Q: What is the target, and where is the site?

A: It is DNA polymerase IV from Vibrio, possibly just one domain. The site is an exposed strand edge with its neighbouring helices and loops. Every structure and binding effect described here is computed, not measured.

Q: The target sequence is: MQVERERKSVGVERTFSKNISSFDECWQVIQDKLYPELKQRLAKTGREITKQGIKVKFADFQTTTIECGSKQLEQVAFHSLLEQVLTRQQGREIRLLGLNVMLQSEAVAKQLSLLDNTTSS

The starting minibinder is: DVSDYDFIISWVDDDDDDEIEFFVSAEGNDELAERLYQYLYRNYGGGAAAFSQLSDEEFDRILEEVAAQ

A model of the two together, with the target as the first chain:
């Protein structure tokens, strides 16, 4: 039995040569680097999203992720997700921070794009 | 050490082209960034959609392997 999965995403992540640790440091990186790049790359696809997510890797190399359902990219959602994910920090520094979105399935996107099936004329 | 580089990696994997577009930079080490880009392109970017399916552990191993070269 074959299982076919269509998991399409857009994302951005950064490692840190000098680990960071505070909420404010993480949020500054998100605001200044990660979110603007994510937004620009998502906009080029013309696609809608179903989730927004954050990935954090701590200095001991343990990774944690958090996500929420979302129909549109919003910076404020990442602020809330960052608050939640850092409750798992346990005093560790952070060596990688990333943002991602999950794209809406191709079947739904194709349905929305087929407003006029007679364009071949 | 070899894992002290600031990599910024971004990707776009959508359904239109079935091709992963990605970008790599490494602050203070353009040569390392190019090695990582070439590794990813060779193994995942040439029409293969597998890049988005890499586990975190696999990606970390790739970073360390490329940095050790």
């Amino acid at each position: 039995m074959q299982v076919e999965r269509e998991r399409k995403s857009v994302g951005v992540e950064r490692t840190f040569s000098k680990n960071i640790s505070s909420f404010d440091e993480c949020w500054q990186v998100i605001q200044d680097k990660l979110y603007p790049e994510l937004k620009q790359r998502l906009a080029k696809t013309g696609r809608e999203i179903t989730k927004q997510g954050i990935k954090v890797k701590f200095a001991d190399f343990q990774t944690t992720t958090i996500e929420c359902g979302s129909k549109q990219l919003e910076q404020v959602a990442f602020h809330s997700l960052l608050e939640q994910v850092l409750t798992r920090q346990q005093g560790r520094e952070i060596r990688l921070l990333g943002l991602n979105v999950m794209l809406q399935s191709e079947a739904v996107a194709k349905q929305l794009s087929l407003l006029d099936n007679t364009t071949s004329s | 050490d070899v894992s002290d580089y600031d990599f910024i990696i971004s990707w776009v994997d959508d359904d239109d082209d079935d091709e992963i577009e990605f970008f790599v930079s490494a602050e203070g080490n353009d040569e390392l960034a190019e090695r990582l880009y070439q590794y990813l392109y060779r193994n995942y970017g040439g029409g293969a959609a597998a890049f988005s399916q890499l586990s975190d552990e696999e990606f970390d191993r790739i970073l360390e392997e490329v940095a050790a070269q």

How do they meet?

A: The binder's first strand pairs backbone to backbone with the target's strand from S9 to T15, and acidic binder residues face basic target side chains nearby.

Q: The first trial changes the binder's I to D at position 8 and S to E at position 10. What happens?

A: Predicted affinity decreases sharply, and no reliable complex emerges. In the parent sequence, these strand residues meet the target's helix and strand: I8 rests against R14, while S10 hydrogen-bonds to E37 and R41. Two acids near the target's E37 may be repelled.

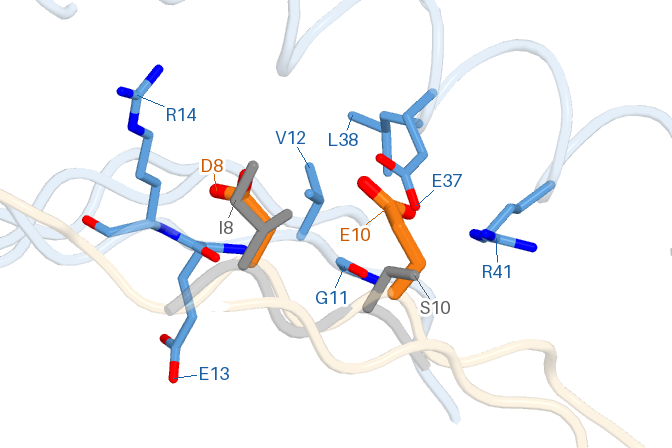
Changes I8D and S10E are overlaid on the parent's pose near target R14, E37 and R41, with old side chains gray, new ones orange and target residues blue. Each close-up shows one of several predicted models, with close polar atoms joined by dashes; some don't hold up in repeat predictions, and the text doesn't count them.

Q: What about D to T at position 6 with L to H at position 63?

A: This falls far behind in the prediction, without a dependable pose. Loop residue D6 forms a salt bridge with target R14 and hydrogen-bonds to target S17, whereas helix residue L63 only grazes target T15. Losing the acid is the likelier cause.

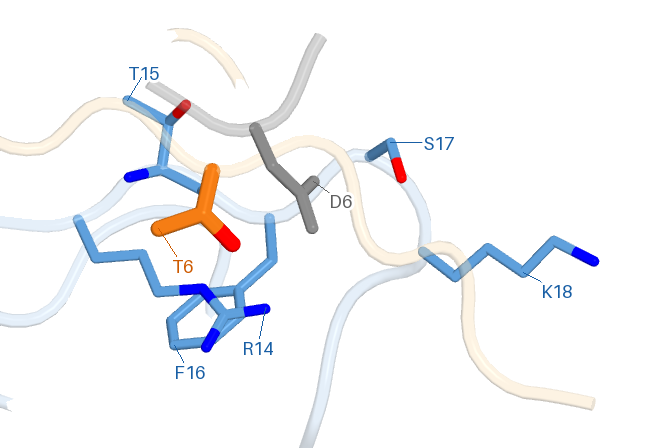
D6T is overlaid on the parent's pose beside target R14, F16 and S17.

Q: And F to Y at position 7 with D to Y at position 13?

A: Predicted affinity increases, so this becomes the parent sequence. Both strand positions keep their backbone pairing. Y7 now lies against target T15, and Y13 trades a salt bridge with target K8 for packing against K8 and L103. Broader surface contact may help, though neither tyrosine can be credited alone.

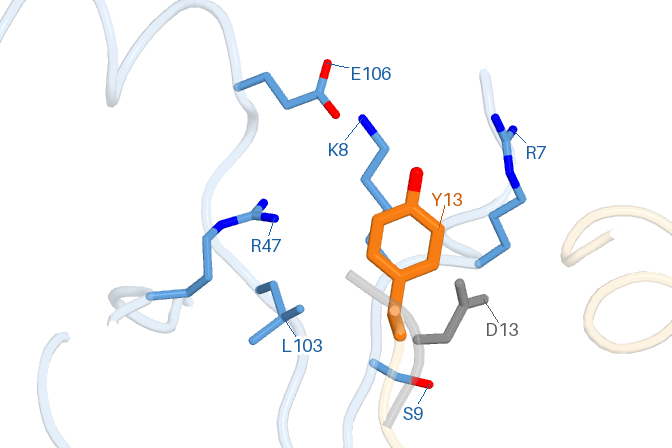
D13Y is shown with target R7, K8, S9 and L103.

Q: How does Y to F at position 7 with G to I at position 45 fare?

A: It comes out behind in the prediction. F7 still pairs with target T15 but stops packing against it. Loop position 45 has no stable target contact either way, although replacing glycine could strain the binder's fold.

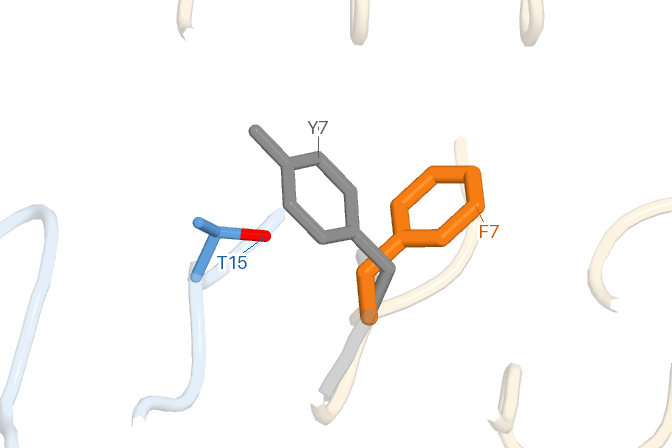
Y7F is shown beside target T15.

Q: What follows from F to M at position 23 and D to P at position 56?

A: Predicted affinity decreases. On the second strand, M23 meets target R41 as F23 does. P56 touches target K55 and T65 but gives up the salt bridge to K55, and proline may disturb its helix. Binder D6 also loses its hydrogen bonds to target S17.

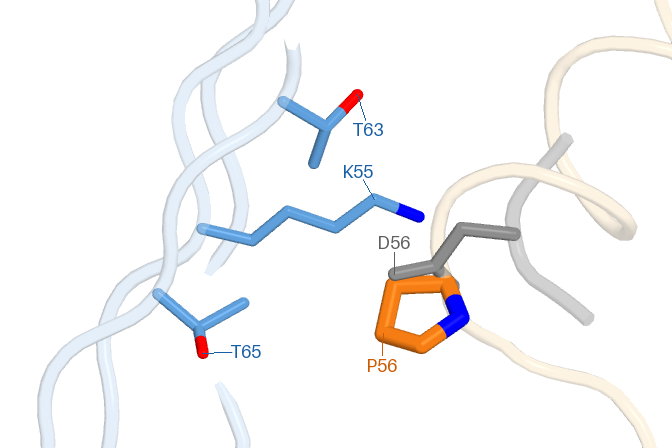
D56P is shown with target K55, T63 and T65.

Q: Next is Y to D at position 7 with W to K at position 11.

A: The variant lands far behind in the prediction, and its placement is uncertain. W11 normally covers target V10, G11 and E13 and hydrogen-bonds to S9, while Y7 covers target T15. Replacing both rings with charges probably strips useful packing from the paired strands.

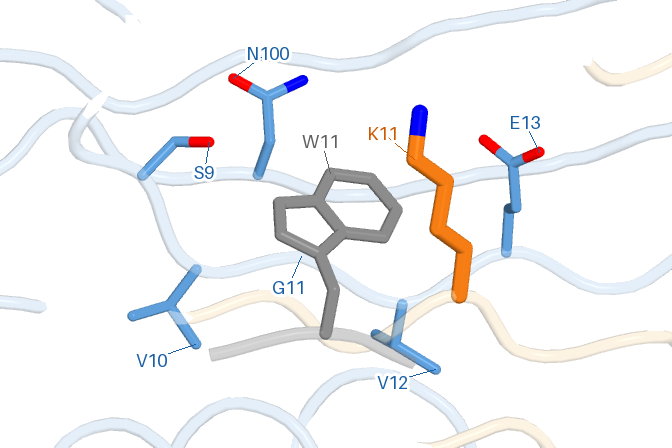
W11K is overlaid on the parent's pose near target S9, V10, G11 and E13.

Q: What do D to N at position 4 and E to K at position 64 do?

A: They decrease predicted affinity. Loop residue D4 forms a salt bridge with target R95, and helix residue E64 with target K57 and R95. N4 merely brushes target S17, and K64 has no lasting contact. That basic patch appears to prefer acids.

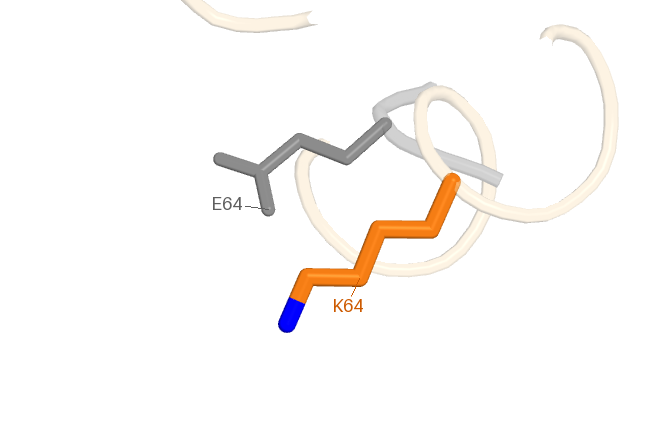
E64K is shown with the old binder overlaid on the new pose, with no target residue near enough to draw.

Q: And D to N at position 15 with F to V at position 23?

A: Predicted affinity decreases steeply, with no trustworthy pose. The changes remove loop residue D15's charge, which pairs with target R47, and shrink the side chain lying against target R41. Either could matter.

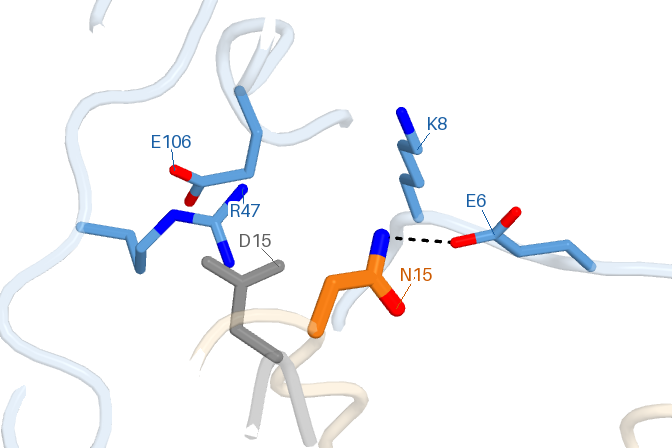
D15N is shown with target K8, R47 and E106.

Q: How about D to I at position 6 with E to L at position 64?

A: This ends up far behind in the prediction, and the binder has no clear placement. Hydrophobic side chains cannot replace D6's bonds to target R14 and S17 or E64's to target K57 and R95. Both trials replacing D6 point the same way, though each includes another change.

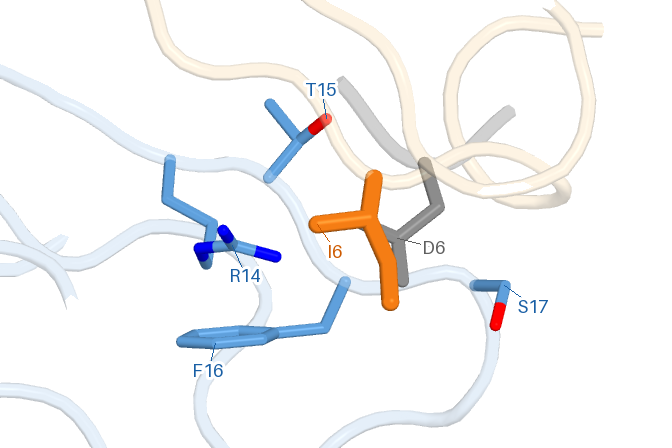
D6I is shown with target R14, F16 and S17.

Q: What about Y to T at position 5 and V to T at position 12?

A: Predicted affinity is essentially unchanged, and the parent sequence stays. Loop position 5 only skims the target either way. On the strand, V12 packs against target V10 and R41, while T12 touches them lightly, so a similarly sized polar residue seems tolerable.

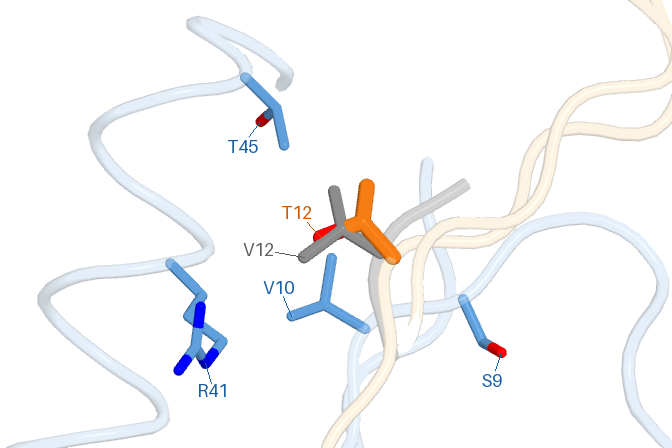
V12T is shown with target V10, R41 and T45.

Q: And V to I at position 12 with D to E at position 15?

A: Predicted affinity increases greatly, making this the parent sequence. I12 keeps target V10 and R41 and also reaches K44 and T45, plausibly filling the space between strand and helix. E15 leaves target R47 and the like-charged E106 and pairs with target R7 through the backbone. Binder D14 gains salt bridges to target K8 and R47. Each change's share is unknown.

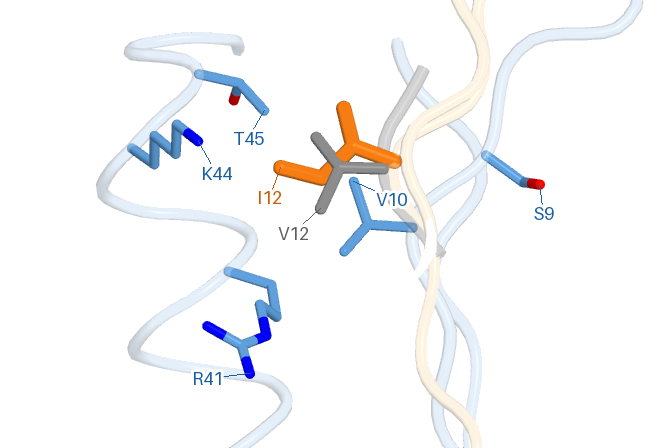
V12I is shown with target V10, R41, K44 and T45.

Q: What comes of I to L at position 8 with A to R at position 49?

A: A large decrease in predicted affinity. L8 packs against target V12 instead of R14, and leucine generally suits strands less than isoleucine. Helix position 49 makes no steady target contact, but binder D56 stops packing against target K55.

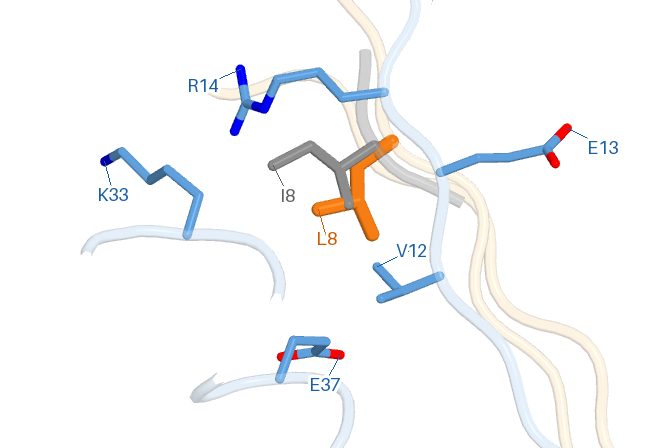
I8L is shown with target V12, R14, K33 and E37.

Q: Suppose D to E at position 16 accompanies A to R at position 49?

A: That comes out behind in the prediction. Loop residue E16 keeps the salt bridge to target K8 and adds packing. R49 again has no stable contact, yet binder D56 loses its salt bridge to target K55, suggesting an indirect cost.

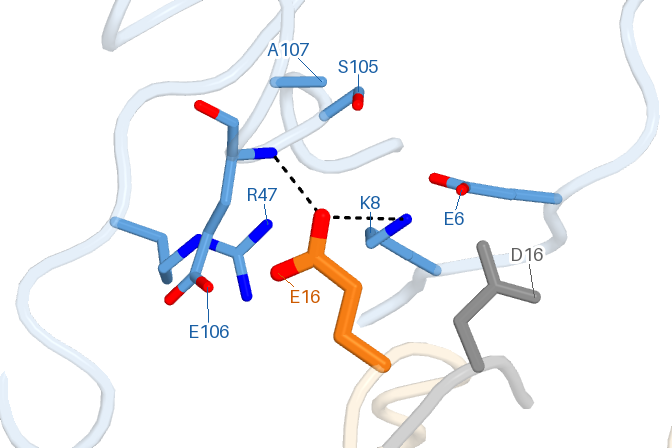
D16E is shown with target K8, R47 and E106.

Q: And I to L at position 8 with L to M at position 54?

A: Predicted affinity decreases heavily, leaving no convincing pose. Loop residue L54 has no steady target contact to lose, whereas I8 lies against target R14. Both leucine variants at position 8 fall far behind, which suggests isoleucine's shape matters without proving it.

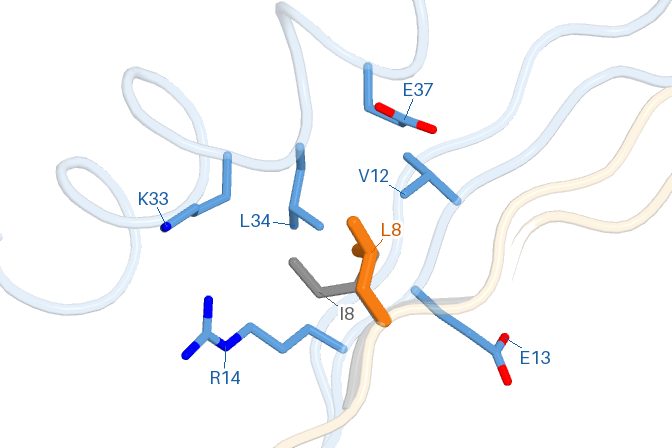
I8L is shown with target V12, R14, L34 and E37.

Q: What about A to F at position 48 with A to R at position 49?

A: The pair comes out far behind in the prediction. Neither helix position holds a target contact before or after, so direct contacts do not explain it. Bulkier residues might shift the binder's helices, and D56 again loses its salt bridge to target K55.

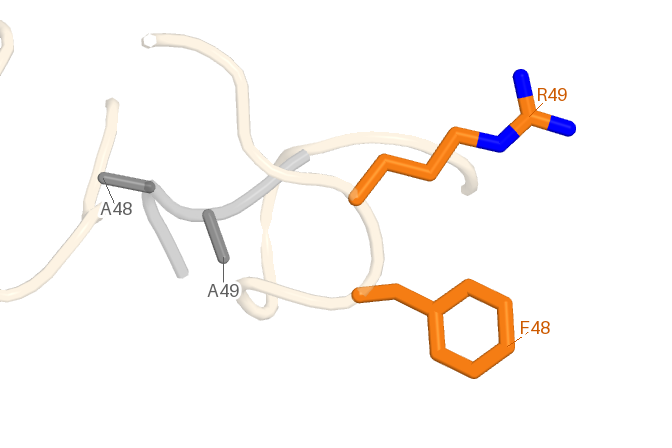
A48F and A49R are shown with the old binder overlaid on the new pose, with no target residue near enough to draw.

Q: How does Y to F at position 7 with Y to E at position 13 fare?

A: Predicted affinity decreases substantially. F7 keeps its contacts with target T15, and E13 even adds a salt bridge to target R7. However, binder D6 loses its salt bridge to target R14, and binder S10 stops packing against target E37. The new charge pair may not offset these shifts.

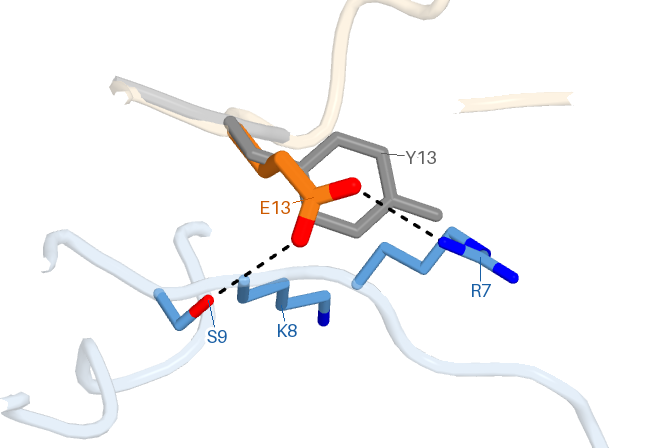
Y13E is shown with target R7, K8 and S9.

Q: Which design is best overall?

A: The one carrying F to Y at position 7, V to I at position 12, D to Y at position 13 and D to E at position 15. It is far ahead of the start in the prediction, with a confidently modelled interface.

Its sequence is: DVSDYDYIISWIYDEDDDEIEFFVSAEGNDELAERLYQYLYRNYGGGAAAFSQLSDEEFDRILEEVAAQ

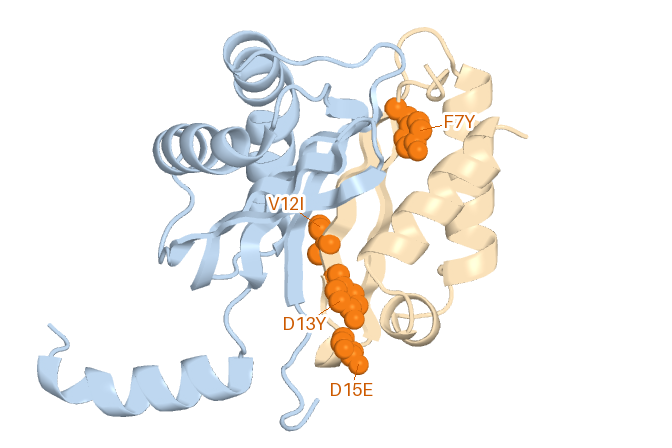
The final complex shows the target in pale blue, the binder in pale orange and the changed side chains as orange spheres.

Q: What does this target want from a binder?

A: The predictions favor a strand paired along target R7 to S17, with aromatic residues at binder positions 7, 11 and 13, preferably Y, W and Y. They favor isoleucine at 8 against target R14 and at 12 against the target's helix, with a small hydrogen-bonding residue at 10 facing target E37 and R41. Binder F23 covers R41, and E15 extends the pairing.

Around that strand, they favor binder acids: D6 for target R14, D14 and D16 for target K8, D56 and D60 for target K55, and E64 for target K57 and R95.

They disfavor replacing the strand's packing residues with charges, leucine at 8, removing the acids at 6 and 64, and bulky residues at 48 and 49. Since all changes come in pairs, these single-position preferences remain inferences.